The target is the KH type-2 domain of the GTPase Era from Deinococcus geothermalis.

Target sequence: LREELPYAVATRVTNWTEREDGLQRIEAELIVEKNAHKGMVIGAGGKMLREIGQAARKQLEVFLNCKVFLGLEVIVIP

Starting minibinder: HPPLEVVTFDLSLSLKEQRRSLADYREEALSAIDEAERAGDPERLKKALSLYLAWVVVKPIFEAINQ

Predicted structure:
């Protein structure tokens, strides 16, 4: 038997609030299909997830022209 | 069931097909953001931003997997 099913990644925004100073606080989930995929996205010591989050925050700050806090969590949904 | 704001990328596709899908999602997200901002609709803007976030997040994953 083969494990050649499509490999998919999804995202979901679960909370978005604005602080009085204009900072945008965004909470989001990265949804992967398998535990092995979760480990791949998180990386050793959580390094890859931190890099993903930093890249995403930088892009959002440029795009929105404001400060952003981005919380990411990886969730497995088979 | 994926949630309504969920954006899915099929990372099993060929490299060329994945790049095209990423570009399509980026363009869709930017258009949706522009429309939501013009409409002044915060809920619509949040949905459009989830599309953009999906692109921003998936791109480095795609690069890591395909190295």
């Amino acid at each position: 038997l083969r494990e050649e099913l499509p490999y998919a990644v999804a995202t979901r925004v679960t909370n978005w609030t604005e602080r009085e100073d204009g900072l945008q606080r965004i909470e989001a989930e990265l949804i992967v299909e398998k535990n092995a995929h979760k480990g791949m996205v998180i990386g050793a010591g959580g390094k890859m997830l931190r890099e993903i989050g930093q890249a995403a925050r930088k892009q959002l700050e440029v795009f929105l022209n404001c400060k952003v806090f981005l919380g990411l969590e990886v969730i497995v949904i088979p | 069931h994926p949630p309504l704001e969920v954006v899915t990328f099929d990372l099993s596709l060929s490299l060329k097909e994945q790049r095209r899908s990423l570009a399509d999602y980026r363009e869709e997200a930017l258009s949706a953001i522009d429309e939501a901002e013009r409409a002044g609709d915060p809920e619509r803007l949040k949905k459009a931003l989830s599309l953009y976030l999906a692109w921003v997040v998936v791109k480095p994953i795609f690069e890591a997997i395909n190295q």

All structures and binding changes described here are computational predictions, not experimental observations.

The first candidate, D10F+S12L+I61F, is predicted to bind far more weakly than the starting design. In that design, binder Ile61, on the second helix, rests against target Met48 and Ile52, while binder Asp10 and Ser12 make little or no contact. The candidate cannot be placed reliably on the target. A phenyl ring may be too bulky at position 61, although the other substitutions could also contribute. The starting design remains the template on which candidates are built.

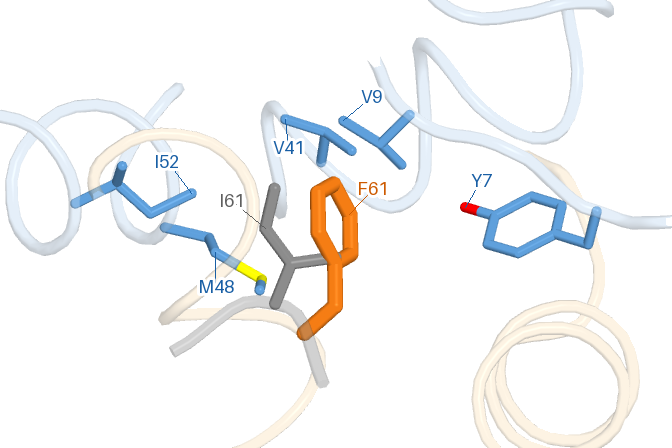
I61F, laid onto the template's pose near target Met48 and Ile52, with the old side chain in gray, the new one in orange and target residues in blue. In every panel, a dashed line is a polar contact in that particular model; some don't hold up in repeat predictions, and the text doesn't count them.

F9I+I61T is predicted to bind more tightly. In the binder's strand, Phe9 only grazes the target, whereas Ile9 forms a backbone hydrogen bond with target Val9. Binder Thr61 keeps target Ile52 as a neighbor and exchanges Met48 for target Leu30. The smaller side chains may let strand and helix settle more closely, though their effects cannot be separated. This candidate becomes the template.

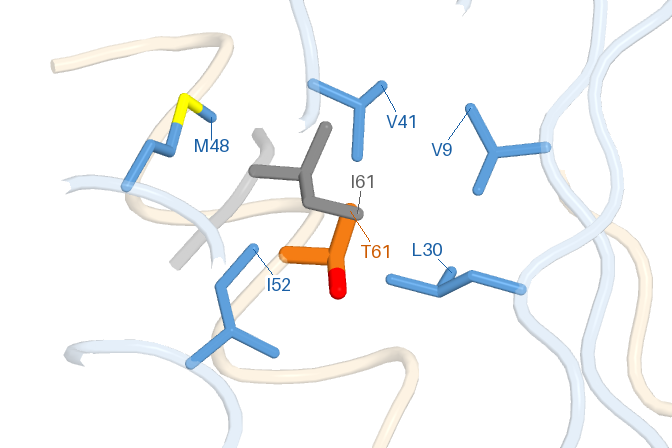
I61T among target Val9, Leu30, Val41, Met48 and Ile52.

With S50E+W55Y, predicted binding is essentially unchanged. On the second helix, Glu50 retains the serine's contact with target Val13 and also reaches Trp16, while binder Tyr55 loses the tryptophan's faint contact with target Gln59. Both positions appear tolerant of these changes, and neither substitution is kept.

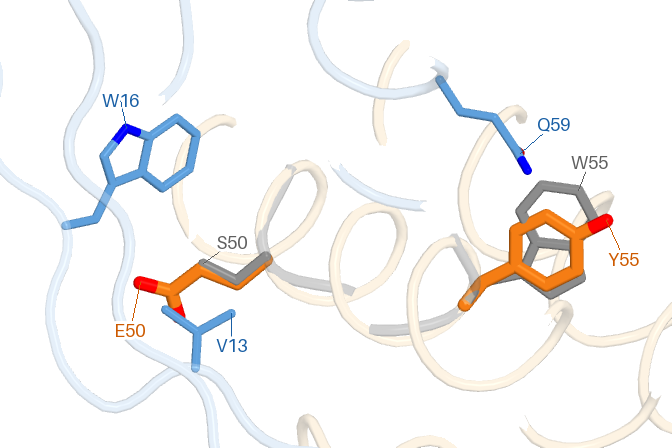
S50E+W55Y with target Val13, Trp16 and Gln59.

The combination L11W+Y52V+A54S is predicted to bind much more weakly. In the template, loop residue Leu11 lies along target Tyr7, Ala8 and Val9, with a backbone hydrogen bond to Tyr7. On the binder's second helix, Tyr52 meets target Phe63 and Ala54 meets target Thr11. No dependable bound structure emerges for the candidate, so crowding by tryptophan and loss of aromatic packing are only possible causes. The template stands.

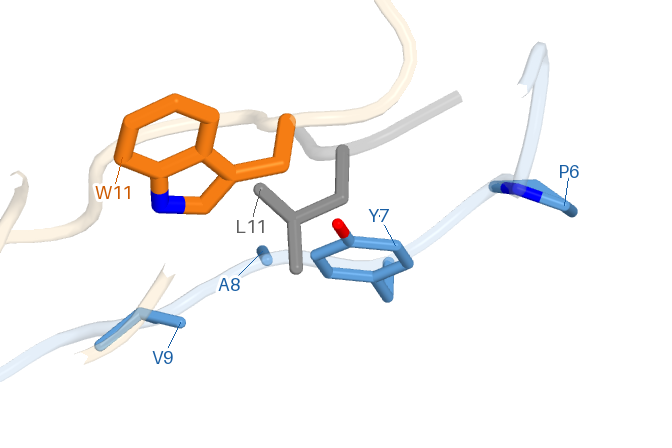
L11W beside target Pro6, Tyr7, Ala8 and Val9.

L11A alone is predicted to bind about as tightly as the template. The binder shifts, and Ala11 still touches target Tyr7 but loses the backbone hydrogen bond and the contacts with target Ala8 and Val9. The leucine therefore seems dispensable, but removing it brings no advantage, and it stays.

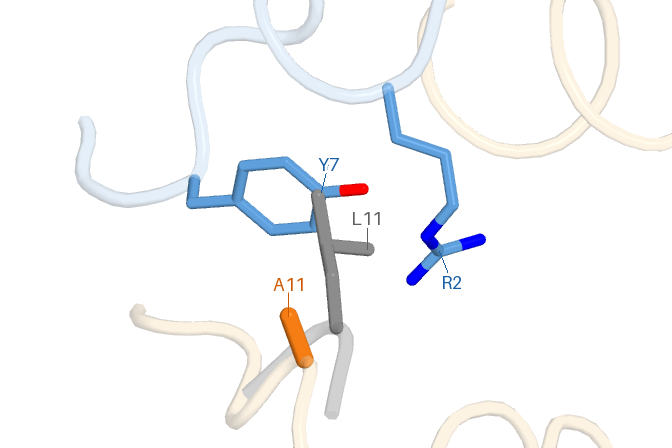
L11A near target Arg2 and Tyr7, with the template laid onto the new pose.

The next candidate, L53A, is predicted to bind far more tightly. Leu53 projects from the second helix toward target Val13, Ile26 and Leu60, of which alanine retains only Leu60. Elsewhere, binder Tyr52 gains contact with target Leu60, binder Leu4 moves from target Arg12 to Val13, and binder Leu49 loses target Phe63.

Because the substitution is made alone, the gain belongs to it. A reasonable inference is that leucine overfills the space between the target's strands and helix, whereas alanine, small and well suited to a helix, lets its neighbors fit better. A larger hydrophobic side chain helps only where there is room for it. L53A is carried forward.

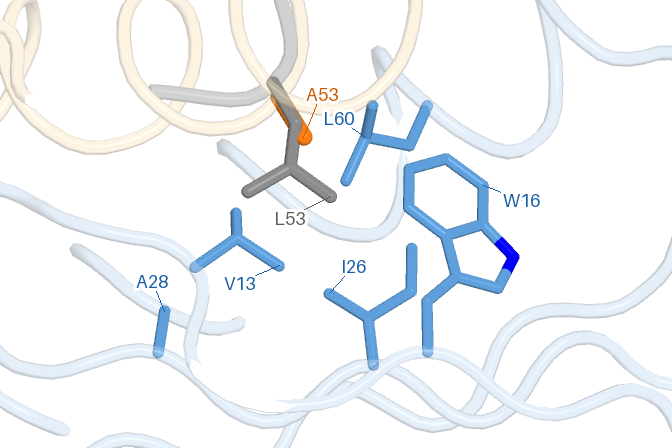
L53A facing target Val13, Trp16, Ile26 and Leu60.

V58T+F62V gives a candidate predicted to bind more tightly. Binder Val58, on the second helix, lies against target Thr11. Threonine has nearly the same shape but carries a hydroxyl group, and Thr58 forms a hydrogen bond to that residue. Binder position 62 goes from no persistent contact to a light brush with target Val9. The polar pairing is a plausible source of the gain, although it is not tested alone. Both substitutions enter the template.

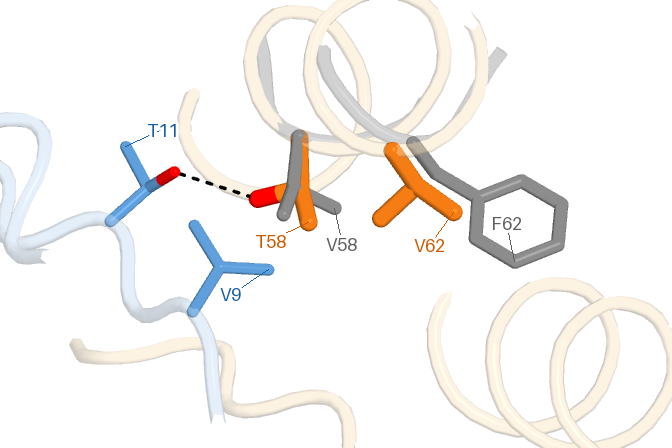
V58T+F62V with target Val9 and Thr11.

V57I leaves predicted binding about the same. Binder Val57 sits among target Thr11, Leu30 and Leu72, and the extra carbon of isoleucine extends its reach to target Leu70. This largely hydrophobic pocket seems to accept the added bulk without rewarding it, and valine is retained.

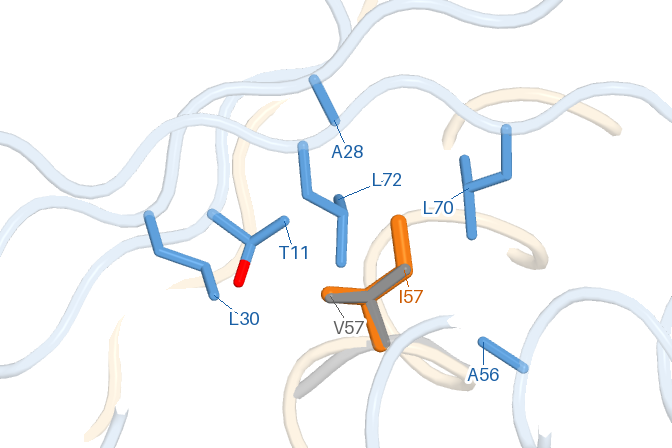
V57I among target Thr11, Leu30, Leu70 and Leu72.

The pair V7Y+T8I is predicted to bind more weakly. In the template's strand, Val7 makes a backbone hydrogen bond with target Thr11, and Thr8 rests on target Ala10. Their replacements only skim the target, and that bond disappears. Binder Leu4 and Glu5 also lose packing and a backbone bond, respectively, with target Val13, and binder Lys46 parts from target Trp16. The pattern suggests that the larger side chains disturb the pairing of the strands. Neither is adopted.

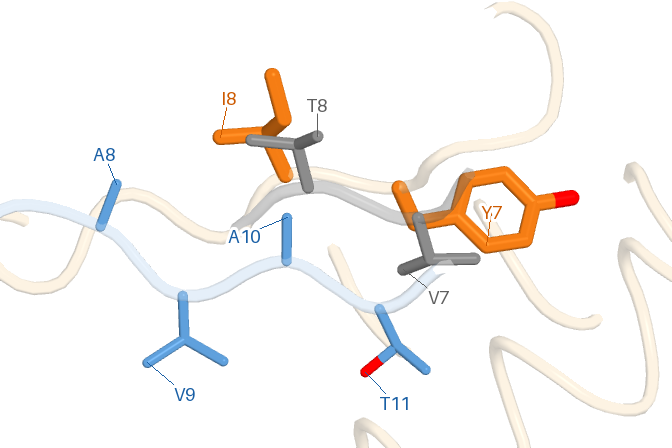
V7Y+T8I along target Ala8, Val9, Ala10 and Thr11.

For T8V+V57I, the prediction is little change in binding. Binder Ile57 again reaches target Leu70, while binder Val8 touches target Ala10 more lightly than threonine does. Valine is close to threonine in size and branching, which may explain why the strand accepts it. The template is unchanged.

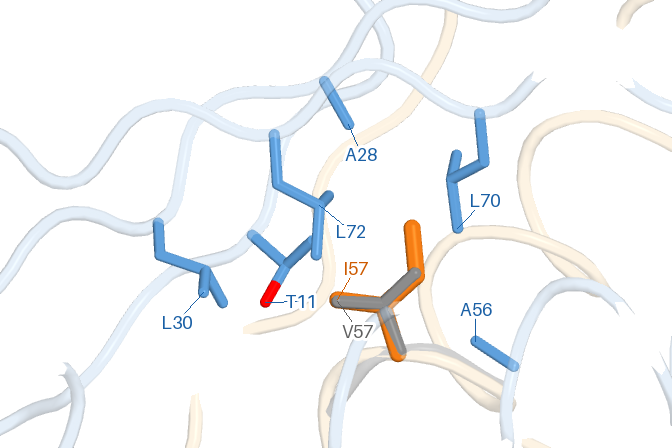
V57I surrounded by target Thr11, Ala28, Leu30, Ala56, Leu70 and Leu72.

A candidate carrying L4V+V56L+V57R is predicted to bind far more weakly. All three positions are engaged in the template: Leu4 with target Val13 and Asn15, Val56 with target Ala56, Gln59 and Leu60, and Val57 with the pocket around target Leu30 and Leu72. The model finds no convincing arrangement for the new complex. Burying a long, charged arginine among leucines is a likely difficulty, though the other substitutions may add to it. The candidate is set aside.

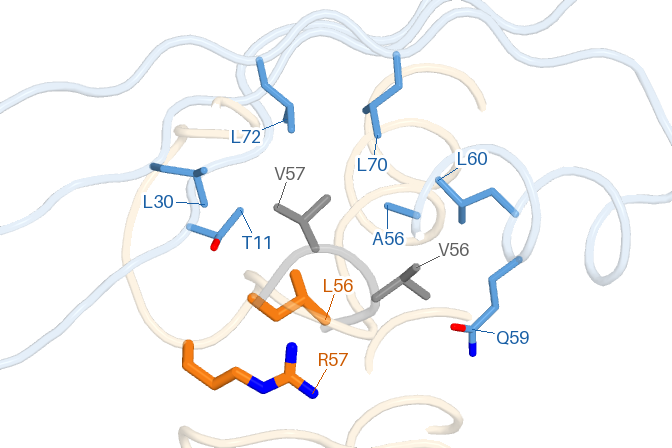
V56L+V57R, laid onto the template's pose, with target Leu30, Ala56, Gln59, Leu60 and Leu72.

L4H+V6E+V57L is predicted to bind neither more tightly nor more weakly to any clear degree. Binder Leu57 stays in the pocket, trading target Leu30 for Ala56 and Leu70. In the binder's strand, Glu6 keeps contact with target Arg12 and adds Ala10, but His4 only grazes Arg12, and positions 4 and 5 lose their backbone bonds to target Val13. Gains may offset losses, perhaps helped by placing glutamate near arginine, or this end of the strand may contribute little. The template is retained.

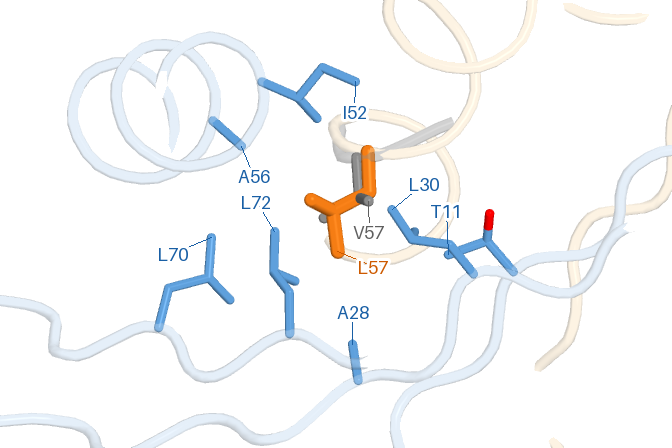
V57L with target Thr11, Leu30, Ala56, Leu70 and Leu72.

With P2I+D10K+A53K, the binder is predicted to bind much more weakly. Its Pro2 has no lasting target contact and its Asp10 only brushes target Tyr7 and Ala8, whereas Ala53 lies against target Trp16 and Leu60. The candidate has no trustworthy placement to inspect. Lys53 is the leading suspect, since a site that favors alanine over leucine should suit a long, charged side chain poorly. None of the three is kept.

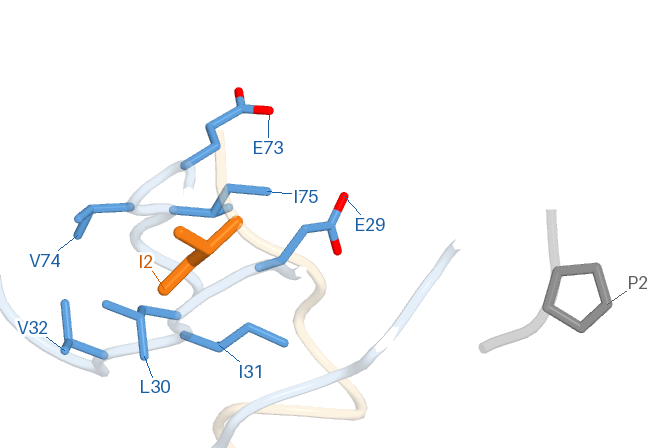
P2I, laid onto the template's pose, with target Glu29 to Val32 and Glu73 to Ile75.

E5A+L49N+P60W is predicted to bind more tightly. On the second helix, Pro60 contacts target Ile52, whereas Trp60 lies across target Ala55 and Ala56 and hydrogen-bonds to target Gln59, as binder Lys59 now also does. Binder Ala5 preserves the backbone bond to target Val13, and binder Asn49 keeps target Trp16 while losing Leu64. The small target alanines plausibly leave room for a broad indole ring, and removing proline may regularize the helix, but the gain cannot be assigned to one substitution. All three pass into the template.

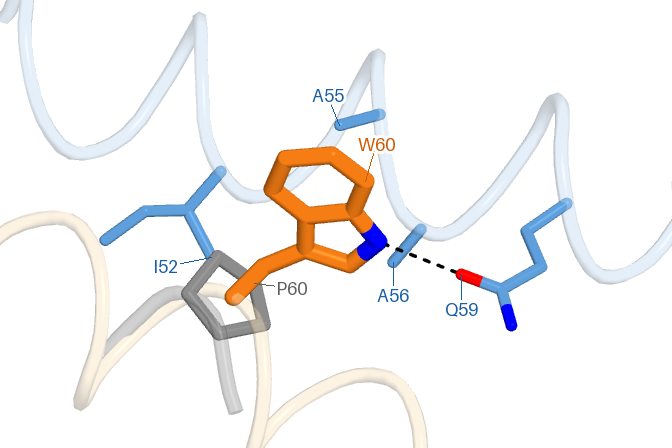
P60W beside target Ile52, Ala55, Ala56 and Gln59.

The reversion N49L has no appreciable effect on predicted binding. Either side chain contacts target Trp16, which suggests that position 49 contributes little to the preceding gain. The template keeps Asn49.

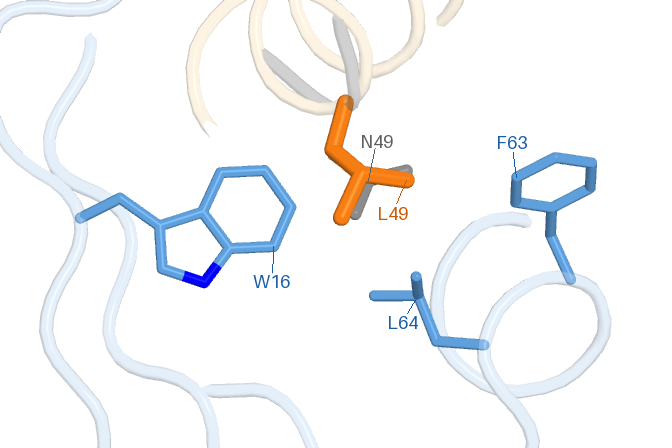
N49L near target Trp16, Phe63 and Leu64.

L11R+V62M is predicted to bind about as tightly as the template. Binder Arg11 preserves the backbone bond to target Tyr7 and the contacts with Pro6 and Val9, and adds packing against target Tyr7 and Ala8. Binder Met62 loses the valine's marginal contact with target Val9. As with L11A, the loop seems to tolerate a very different side chain. Neither substitution is carried forward.

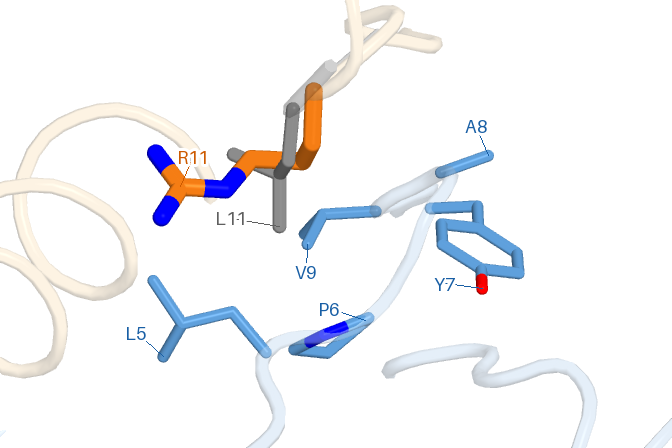
L11R alongside target Pro6, Tyr7, Ala8 and Val9.

The candidate V7A+L11K+L30V is predicted to bind more weakly. Binder Ala7 and Lys11 maintain the backbone bonds to target Thr11 and Tyr7, respectively, but shortening binder Leu30, on the first helix, removes its contact with target Phe63. Binder Lys46 gains a hydrogen bond to the backbone of target Trp16. Since position 11 accepts arginine, the likelier causes are the lost hydrophobic contact and alanine's lower preference for strands. The template stays as it is.

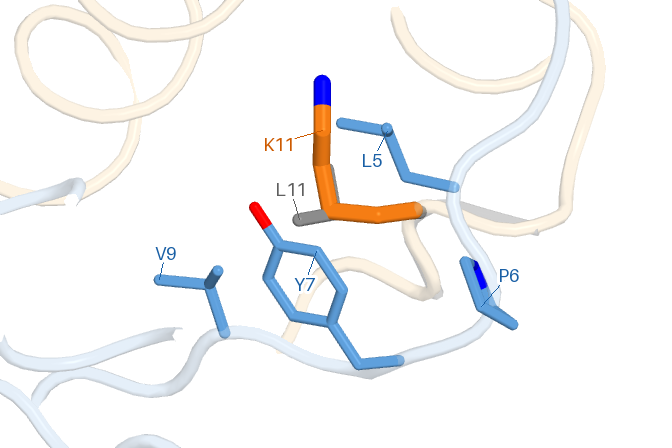
L11K with target Leu5, Pro6, Tyr7 and Val9.

P3Y+T8I yields a binder predicted to bind more weakly. Tyr3, in the loop before the strand, keeps the proline's contact with target Arg12 and adds Thr14. Binder Ile8 still meets target Ala10, while binder Leu4 loses target Trp16. These small changes do not clearly explain the result. Both candidates containing T8I fare worse, which casts suspicion on isoleucine here without isolating it. The pair is not adopted.

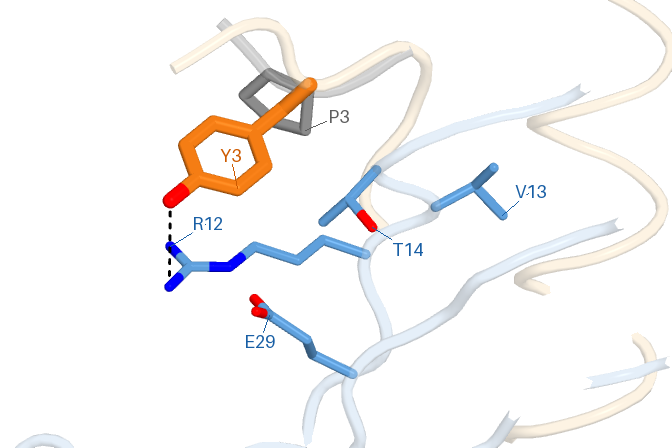
P3Y near target Arg12, Val13, Thr14 and Glu29.

The best design of the series is thus the template carrying E5A+F9I+L49N+L53A+V58T+P60W+I61T+F62V, which is predicted to bind far more tightly than the starting design and has a confidently modelled interface.

Final sequence: HPPLAVVTIDLSLSLKEQRRSLADYREEALSAIDEAERAGDPERLKKANSLYAAWVVTKWTVEAINQ

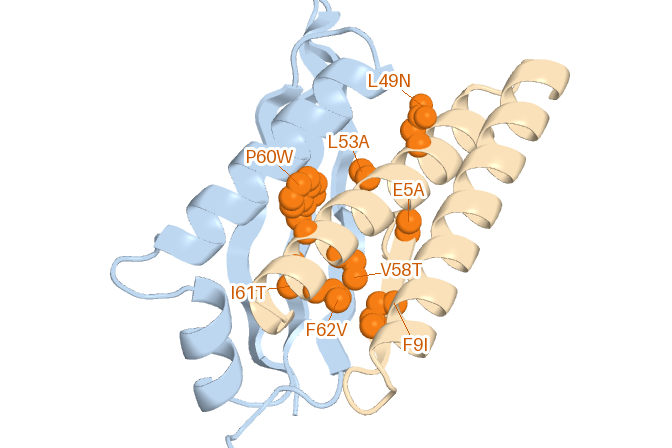
The final complex, with the target in pale blue, the binder in pale orange and side chains that differ from the start as orange spheres.

The predictions favor a binder that pairs a strand with the target's exposed strand edge and lays a helix on the adjoining hydrophobic surface. Binder positions 4, 5, 7, 9 and 11 supply backbone hydrogen bonds along target Tyr7 to Val13. The middle of this strand appears best served by compact, branched residues such as Val7, Thr8 and Ile9, while position 11 accepts leucine, alanine or arginine.

On the second helix, the clearest preference is for a small side chain at position 53, where alanine faces target Leu60. Position 57 suits valine or a similar aliphatic residue near target Leu72. Other favored features, supported only in combination, are Thr58 bonding to target Thr11, Trp60 covering target Ala55 and Ala56 while bonding to Gln59, and a modest side chain such as Thr61 beside target Ile52. Binder Leu30, Ile33 and Tyr52 provide hydrophobic cover for target Phe63, as binder Val56 does for target Leu60.

The predictions argue against bulk at position 53 and, less directly, against long charged residues at 53 or 57, an aromatic ring at 61, larger side chains at 7 and 8, and trimming the residues that cover target Phe63.